# Swapping side chains on a nanobody against a Nocardia DUF3558 protein

The starting design is a 118-residue nanobody (VHH) with no well-defined position on its target, a DUF3558 domain-containing protein from Nocardia. All structures and outcomes here are computed, not measured.

Target, possibly one domain of the protein: MRYGTGGEEPMTSWGKFLRGAALAMGAVVVLAGCEDGTGDTPPSTSVAATSTSAPTRSTDPDAALWNPCDLSDSAISATGLDPASKNKDAAGVDFTGWKVCGWRANSRWYDLTVFSGTPTLQDVQKRRDFESFTPQSVGTRNAVEFLDVGDSKQLKCSIAVEVAQGTVLFRVVTRYSIGKQGDPCVEVRRHASELAQYLPRN

Starting nanobody: QVKLEESGGGLVQAGGSLRLSCAASGSTSIIRTMGWFRQAPGKEREFVADIDLKSGSTYYADSVKGRFTIYRDNYKNTVYLQMNSLKPEDTAVYYCNAEPSFSSAEYWGQGTQVTVSS

Modelled complex:
């Protein structure tokens, strides 16, 4: 009891899940202009420059992905998250292939993490570490809500949203130290709905 | 791994003050939040206060607001809990907690006893 529980628990972090998803993208690099920045840039990346002749190494898939850390502080505050808690460096560098950003809820009992990557919604649904997939819509976009295998207390809930460049995945995780003060699935649906206007084009 | 060591507990008269310290060592760069929980005999462990090590933002349980203050040192490896106007119901073992972002994994200290006599 003096020693924290789970301190050394090598729980599967998002990093492992993200890497599993990244396997699907090994086959395709479609960087056609997905750039950070809002305005959706994406599709017009490097393109934004008319120097069509200089699209050098612009084929870096990660460079074209929409970056969830570009969500504005006002957008984050409006959905009930603390902008000062923004963290782009979660758990080290094990999120290869996805851009990641997280925030703590103002209610303090959970964190929201947003992932942006090239695996498709179908690739997410093939993962064996998730279960209970339920079709959803977020705005006009196809989405799927799901739970983690083995999360018997349902401390986590995720919703993956289809976008043109792949998937944006929203994930609510209960802070273990505080425990559930609500339903993670209700919260993740709310965040996805309230932030949908900022996602890259479908 | 991260190791946490608490100090500063003890016996104090109601209305008195104590300051708890928690020093983190090991892989401290992964820690996002440090804070304090307490557990009184026969009760579940409850949240007391925490601080975000990057932003300095603090949060307190309602039962301690205005009496307790959490703060960090300049190197962000040690956090302190200044406990003023102590009441007998503050009697508990106080545990330091460290939480990395994006994970439910947590690190806990061994605890330090705080006893407030009436």
């Amino acid at each position: 009891m003096r020693y924290g529980t789970g301190g050394e628990e090598p729980m599967t972090s998002w990093g492992k899940f993200l890497r599993g998803a990244a396997l699907a993208m090994g086959a395709v690099v479609v960087l056609a202009g997905c750039e950070d920045g809002t305005g959706d840039t994406p599709p017009s990346t490097s393109v934004a420059a008319t120097s069509t002749s200089a699209p050098t190494r612009s084929t870096d898939p990660d460079a074209a992905l929409w970056n969830p850390c570009d969500l504005s502080d006002s957008a984050i505050s409006a959905t009930g998250l603390d902008p000062a808690s923004k963290n782009k460096d979660a758990a080290g560098v094990d999120f290869t292939g996805w851009k990641v950003c997280g925030w703590r809820a103002n209610s303090r009992w959970y964190d929201l993490t947003v992932f942006s990557g090239t695996p498709t919604l179908q690739d997410v649904q093939k993962r064996r570490d998730f279960e209970s997939f339920t079709p959803q819509s977020v705005g006009t976009r196809n989405a799927v809500e799901f739970l983690d295998v083995g999360d018997s207390k349902q401390l986590k809930c995720s919703i993956a949203v289809e976008v043109a460049q792949g998937t944006v995945l929203f994930r609510v995780v209960t802070r273990y130290s505080i425990g559930k003060q609500g339903d993670p699935c209700v919260e993740v649906r709310r965040h996805a709905s309230e932030l949908a206007q900022y996602l890259p084009r479908n | 791994q991260v190791k946490l060591e608490e100090s500063g507990g003890g016996l104090v008269q109601a209305g008195g003050s104590l300051r708890l310290s928690c020093a983190a060592s090991g892989s401290t760069s992964i820690i996002r939040t440090m804070g304090w929980f307490r557990q009184a005999p026969g009760k579940e462990r409850e949240f007391v206060a925490d601080i975000d090590l990057k932003s300095g933002s603090t949060y307190y349980a309602d039962s301690v607001k205005g009496r307790f203050t959490i703060y960090r040192d300049n190197y962000k490896n040690t956090v302190y809990l200044q406990m003023n106007s102590l009441k007998p119901e503050d009697t508990a073992v106080y545990y330091c907690n460290a939480e990395p972002s994006f994970s439910s994994a947590e690190y806990w200290g061994q605890g330090t006893q705080v006893t407030v006599s009436s």

Residues are numbered sequentially along each chain, not by an antibody scheme. Each step makes swaps in the incumbent, the best binder so far, and is compared with it.

## Step 1

Q: Would D50->Y + Y107->F disrupt binding to the target?

A: Yes, predicted binding is disrupted. The binder trades a CDR2 acid for an aromatic ring and loses a hydroxyl in CDR3. Neither version docks reliably, so contacts cannot explain the decline. The starting design stays.

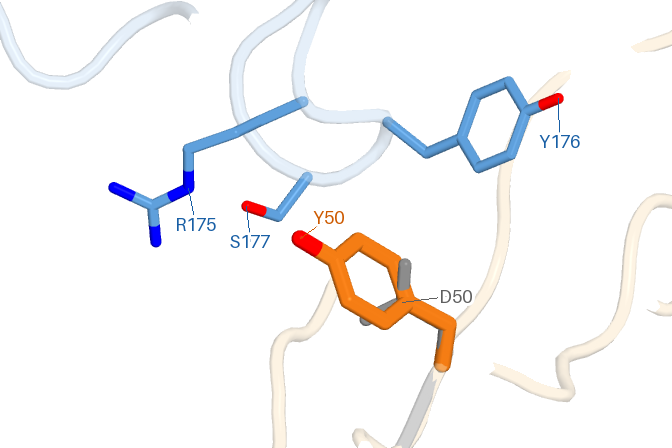
D50->Y near target R175, Y176 and S177, with the old binder overlaid on the new pose, the old side chain gray, the new one orange and target residues blue. These views use one predicted model apiece and draw its polar contacts as dashes; the text counts only contacts that most of the models share.

## Step 2

Q: What is the best estimate of whether I30->R + R32->Y + A105->V strengthens, weakens or preserves binding?

A: Preserves it, by this estimate. The binder's positive charge moves along CDR1, a ring takes its former place, and CDR3 gains a branched side chain. Placement remains uncertain, and the swaps are not kept.

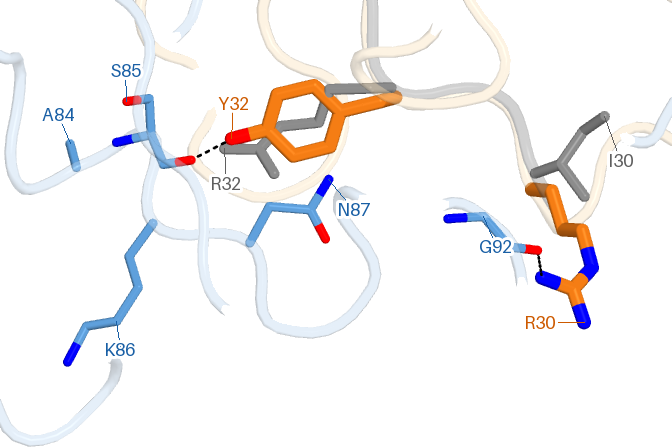
R32->Y and I30->R with target A84, S85, K86, N87 and G92.

## Step 3

Q: Would S103->Q help or hurt the interaction with the target?

A: Neither, really, in the prediction. Glutamine gives the binder's CDR3 a longer reach for hydrogen bonds, but alone it does not settle the nanobody onto a site. The incumbent is unchanged.

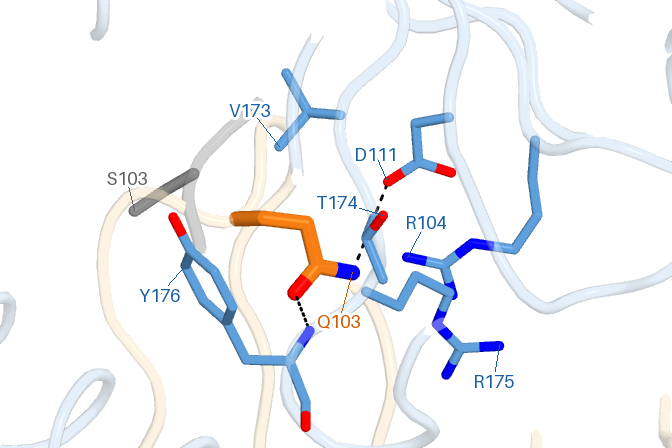
S103->Q near target R104, D111, T174 and R175, with the old binder overlaid on the new pose.

## Step 4

Q: How is the thermodynamic favourability of binding affected by S55->T + S101->Y + F102->L?

A: It is predicted to go down. The binder gains a methyl group in CDR2, while in CDR3 position 101 acquires a ring and 102 loses one. With no dependable pose, the cause is unclear. The swaps are dropped.

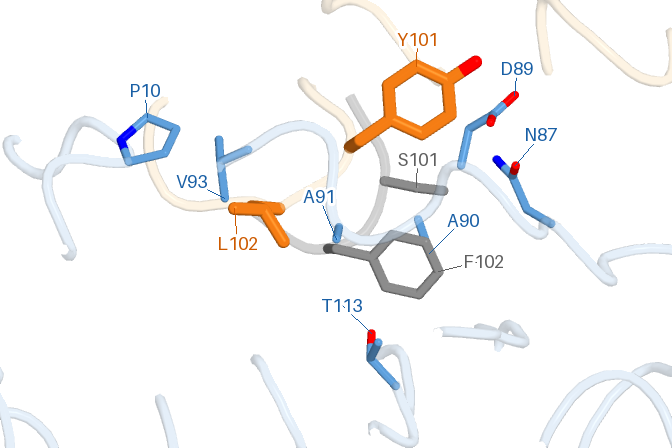
F102->L and S101->Y with target N87, D89, A90 and A91.

## Step 5

Q: How would binding shift if the binder took on S55->M + F102->W + Y107->M?

A: It would likely weaken, by this prediction. Flexible methionines enter CDR2 and CDR3, and the ring at binder position 102 grows. This greasier set of loops still finds no definite site and is set aside.

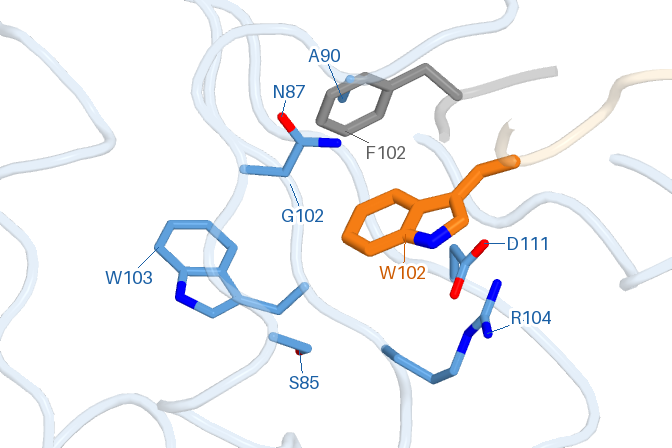
F102->W with target N87, A90, G102, W103 and R104.

## Step 6

Q: Would F102->S + S104->M + E106->L disrupt binding to the target?

A: Yes, binding is expected to suffer. The binder's CDR3 gives up a ring and a negative charge while gaining aliphatic bulk. There are no trustworthy contacts to separate these effects, and the incumbent holds.

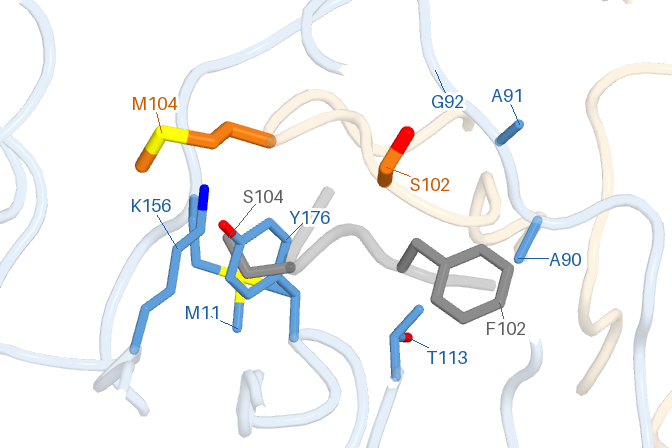
F102->S and S104->M with target A90, A91, G92 and Y176.

## Step 7

Q: By the best estimate, does D50->N + F102->K + E106->S strengthen, weaken or preserve binding?

A: Weakens, by this estimate. Every swap makes the binder more positive, by removing an acid from CDR2 or CDR3 or by replacing a ring with lysine. Docking stays unresolved, so charge is only a possible cause. Nothing carries forward.

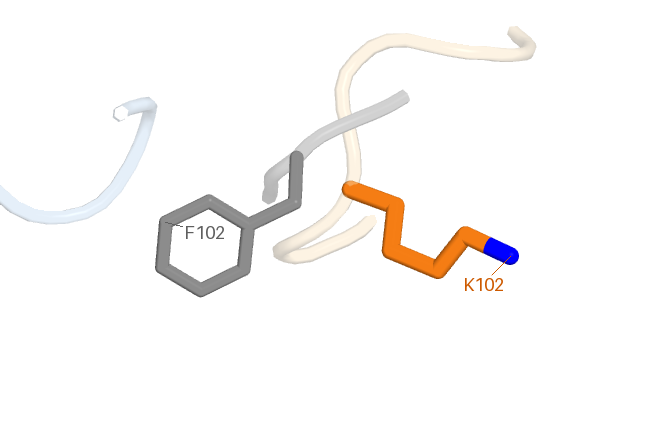
F102->K, with the old binder overlaid on the new pose and no target residue near enough to draw.

## Step 8

Q: Would D52->V + E99->D help or hurt the interaction?

A: Hurt, according to the prediction. One binder acid, in CDR2, becomes hydrophobic, and another, in CDR3, is shortened by a carbon. Neither design has a pose firm enough to show why this matters. The starting design remains the incumbent.

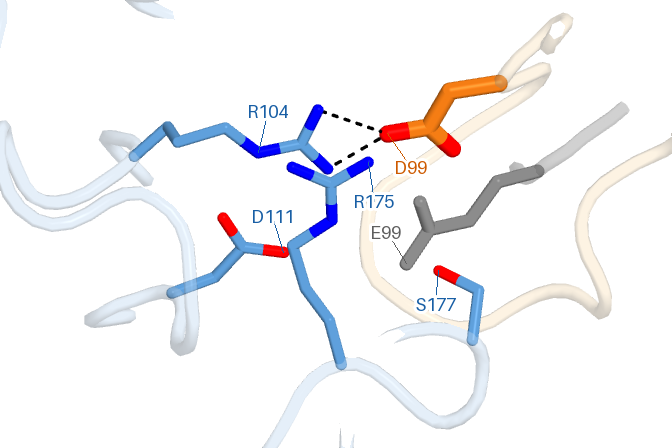
E99->D with target R104, D111, R175 and S177.

## Step 9

Q: How is the thermodynamic favourability of binding affected by I30->R + S103->Q + A105->V?

A: It goes up in the prediction, and the nanobody now has a defined pose. In CDR1, binder R30 forms salt bridges with target D89 and D94, acids in a loop that isoleucine could not pair with. In CDR3, binder Q103 rests against target A91 and hydrogen-bonds to T113 on a strand. Binder V105 makes no lasting contact.

S103->Q changes little alone in step 3, as do the other two alongside R32->Y in step 2, so the gain seems to need the combination. All three swaps enter the new incumbent.

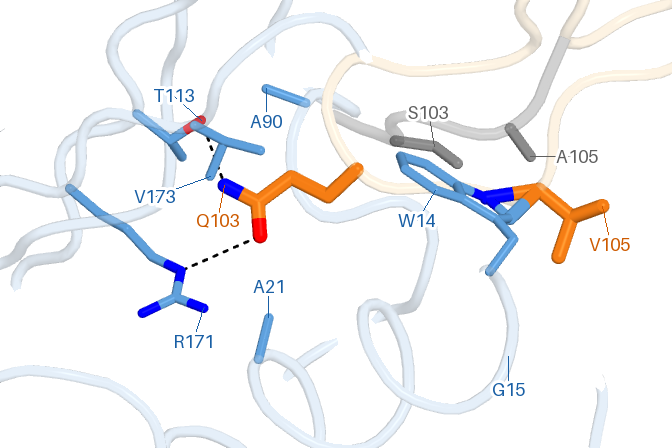
S103->Q and A105->V with target W14, A90, T113 and R171.

## Step 10

Q: How would binding shift if the binder took on T33->I + S101->E + F102->L?

A: It is predicted to weaken sharply, and the defined pose is lost. In the incumbent, binder T33 in CDR1 hydrogen-bonds to target R104, which isoleucine's side chain cannot do. Binder S101 skims the target's D89 to G92 loop, where a glutamate might be repelled.

Binder F102 lies against target N87, A90, G102, W103 and D111, and its backbone hydrogen-bonds to that of A90. Leucine may fill this space less well. Any of the swaps could be responsible, and none is kept.

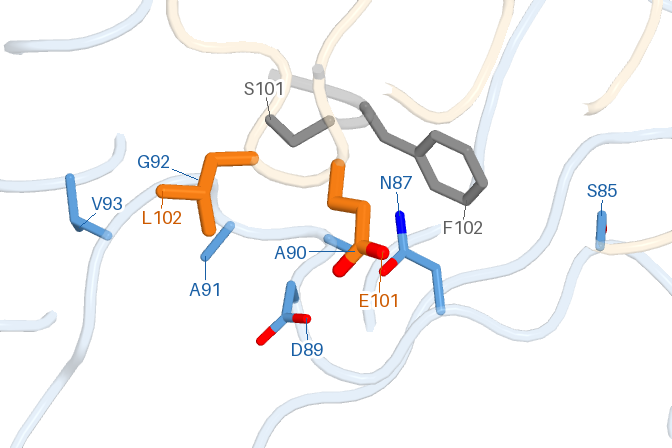
F102->L and S101->E overlaid on the earlier pose, with target N87, D89, A90 and G92.

## Step 11

Q: Would T33->S + V105->G disrupt binding to the target?

A: Yes, modelled binding is disrupted and the placement becomes uncertain. Serine retains the hydroxyl that binder T33 offers target R104, but lacks the methyl that may orient it. Binder V105 has no persistent partner, though glycine there could loosen CDR3. The incumbent stays.

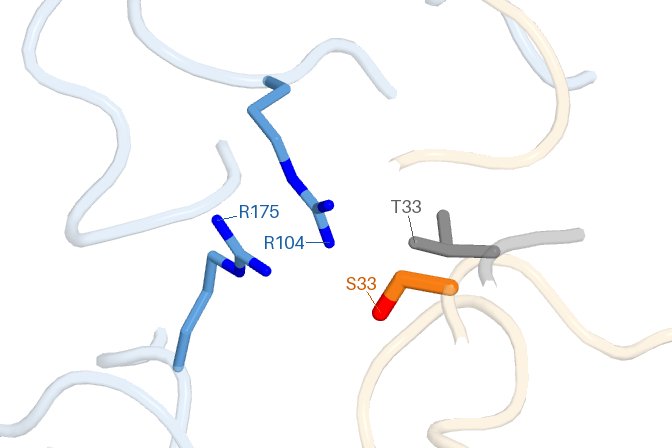
T33->S with target R104 and R175.

## Step 12

Q: What is the best estimate for F102->I + S104->M: does it strengthen, weaken or preserve binding?

A: Weakens it greatly, by this estimate, leaving no reliable pose. Binder S104 has no regular contact to lose, whereas F102 spans the target's A90 loop and the neighbouring strands. Branched isoleucine is probably a poor substitute for that flat ring, although the methionine could also crowd the site. Both swaps are discarded.

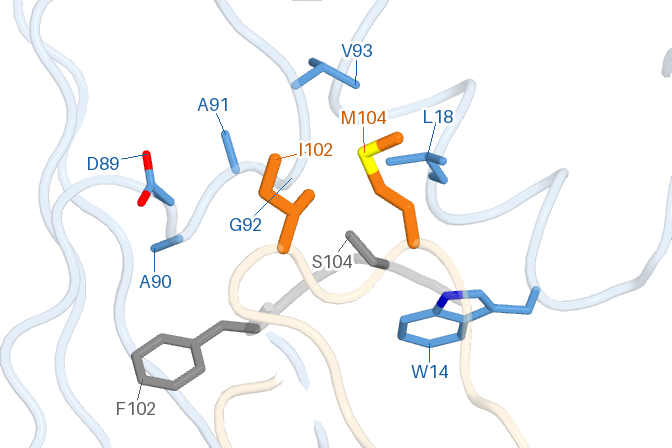
F102->I and S104->M overlaid on the earlier pose, with target W14, D89, A90 and A91.

## Step 13

Q: Would R32->Y + D52->N help or hurt the interaction?

A: Neither, really, as modelled. Binder R32 lies against target S85 and hydrogen-bonds to the backbone of A84, S85 and K86. Tyrosine keeps only the S85 bond but lies against both S85 and N87. Binder position 52 just grazes target A84 and S85, whether acid or amide.

Elsewhere, binder Q103 gains hydrogen bonds to target W14 and the A90 backbone, binder S55 leaves target A84, and binder R45 nears the like-charged target R2. Gains and losses appear to cancel, and the incumbent stands.

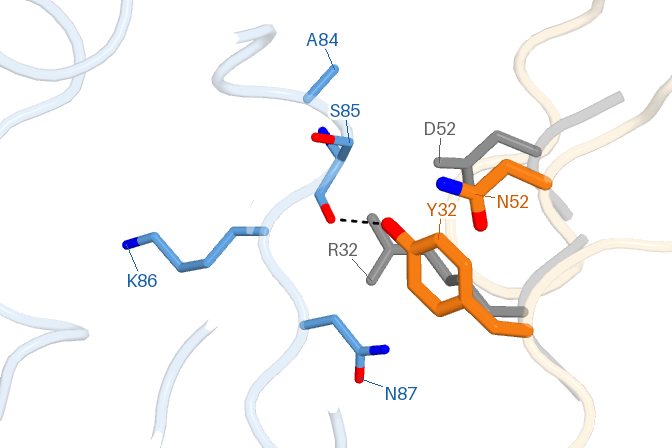
R32->Y and D52->N with target A84, S85, K86 and N87.

## Step 14

Q: How is the thermodynamic favourability of binding affected by R32->Y + S57->K?

A: Predicted favourability goes up by a large margin. Binder Y32 again keeps only the S85 backbone bond of the old arginine, and now leans on target S85, N87 and R104. In CDR2, binder S57 only brushes target A84, while the longer, positive K57 forms a salt bridge with target D82.

The pose shifts too. Binder D52 gains salt bridges to target R104 and R108, binder R30 settles against target D89, and binder S55 leaves target A84. Since R32->Y brings no clear gain in steps 2 and 13, the lysine together with the retained D52 is a plausible explanation, though K57 is not tested alone. Both swaps join the incumbent.

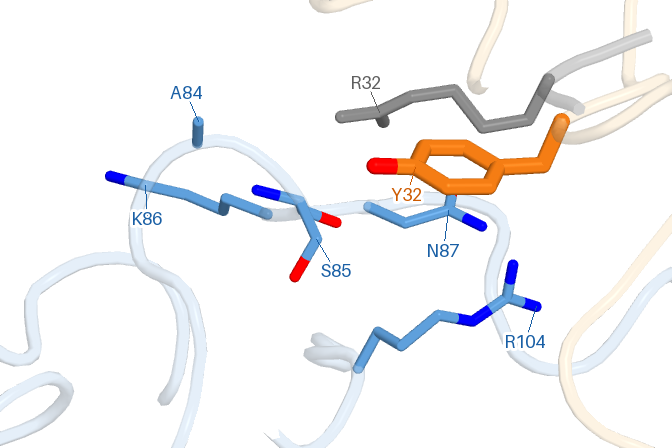
R32->Y with target S85, K86, N87 and R104.

## Step 15

Q: How would binding shift if the binder took on Y59->E + F102->K?

A: It is expected to weaken drastically, with no settled pose left. Binder Y59 in CDR2 both lies against target R108 and hydrogen-bonds to it. Glutamate could complement that charge but has no ring to offer. Lysine at binder position 102 puts a charge where phenylalanine fits against target A90, G102 and W103. Either change may be costly, and both are dropped.

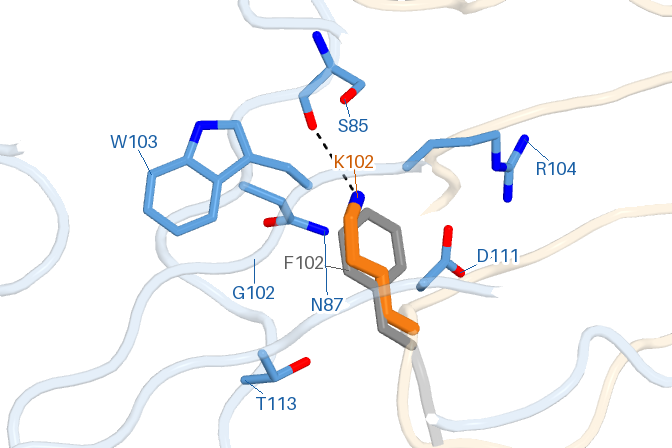
F102->K with target N87, G102, W103, R104 and D111.

## Step 16

Q: Would P100->V disrupt binding to the target?

A: No, it greatly enhances predicted binding. Neither proline nor valine at this binder CDR3 position keeps a hold on the target, so contacts do not explain the gain. Proline restricts the backbone and lacks an amide hydrogen, and replacing it may let the loop present binder E99, F102 and Q103 better. V100 is carried forward.

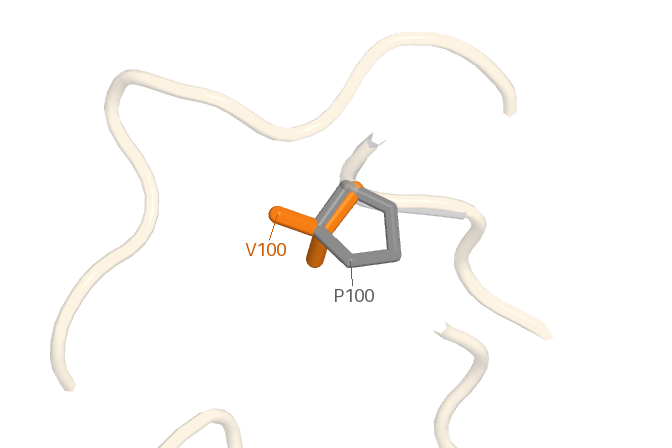
P100->V, with no target residue near enough to draw.

## Step 17

Q: By the best estimate, does D50->L + K57->Y + F102->D strengthen, weaken or preserve binding?

A: Weakens it severely, by this estimate, and the docking becomes unreliable. Binder D50 forms salt bridges with target R108 and R175, and binder K57 with target D82. Neither leucine nor tyrosine can do that. Aspartate at binder position 102 removes the ring and may bring an acid close to target D111. The blame cannot be divided, and the incumbent stays.

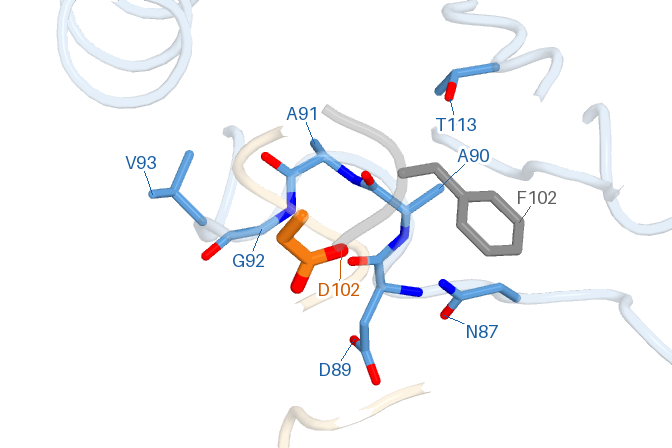
F102->D overlaid on the earlier pose, with target N87, D89, A90 and T113.

## Step 18

Q: Would T33->I + E106->D help or hurt the interaction?

A: Hurt, and badly, in the prediction. Binder I33 still touches target R104 but loses threonine's hydrogen bond. Binder E106 lies along target Y176 and S177, hydrogen-bonding to their backbone and to the S177 side chain. Aspartate hardly reaches them, suggesting that length matters as well as charge.

The pose shifts, costing the hydrogen bonds from binder K54 to the target K86 backbone and from binder Y59 to target R108. Binder E99 gains a bond to target S177 and binder S104 meets target Y176, apparently without compensating. Neither swap is kept.

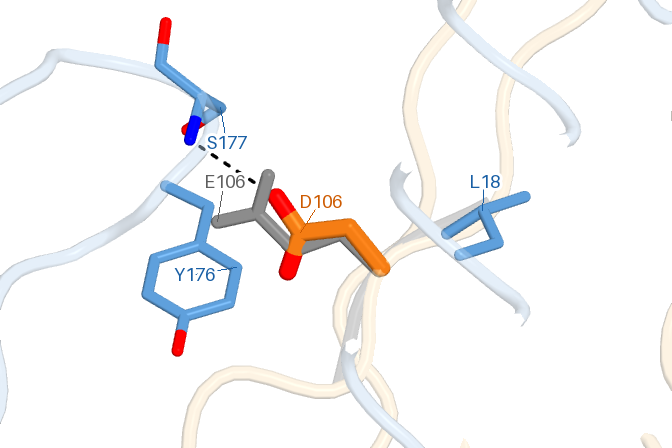
E106->D with target L18, Y176 and S177, the old binder overlaid on the new pose.

## The resulting design

The best design is the incumbent from step 16, carrying I30->R + R32->Y + S57->K + P100->V + S103->Q + A105->V. Its predicted binding is far better than the start's, and its modelled interface is well defined.

Final nanobody: QVKLEESGGGLVQAGGSLRLSCAASGSTSRIYTMGWFRQAPGKEREFVADIDLKSGKTYYADSVKGRFTIYRDNYKNTVYLQMNSLKPEDTAVYYCNAEVSFQSVEYWGQGTQVTVSS

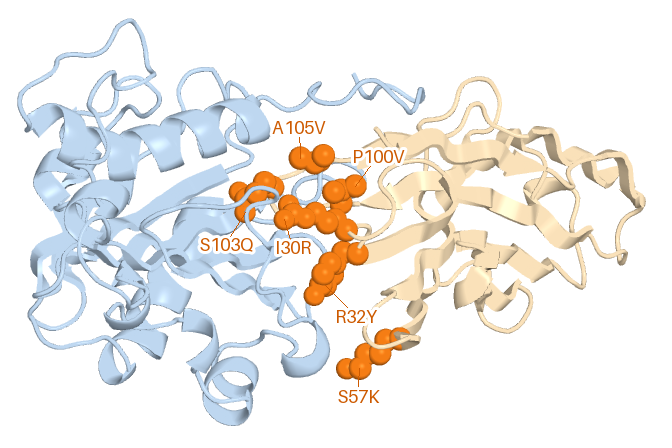
The whole final complex, with the target pale blue, the binder pale orange and side chains that differ from the start as orange spheres.

## What this target wants from a binder

The predictions favor charges matched patch by patch. Binder acids D50, D52 and E99 meet the target's cluster of R104, R108 and R175, supported by hydrogen bonds from binder T33 and Y59. Long positive side chains suit the acidic loops on either side, with binder R30 at target D94 and binder K57 at target D82.

In CDR3, they favor phenylalanine at 102, against target N87, A90, G102, W103 and D111. Every variant that replaces it fares worse, although always with other swaps present. Binder Q103 supplies a long amide that reaches target A90, T113 and R171, and binder E106 has the length to bond with target Y176 and S177. Valine is preferred to proline at binder position 100, the only gain traced to a single swap.

Aromatic side chains complete the modelled interface, with binder Y32 on target N87 and the framework's F37, F47 and W108 gathered around target S177 and I178.

The predictions argue against stripping the acids that face the arginines, shortening binder E106, or replacing binder T33 or F102, with the caution that these lessons come from combined swaps.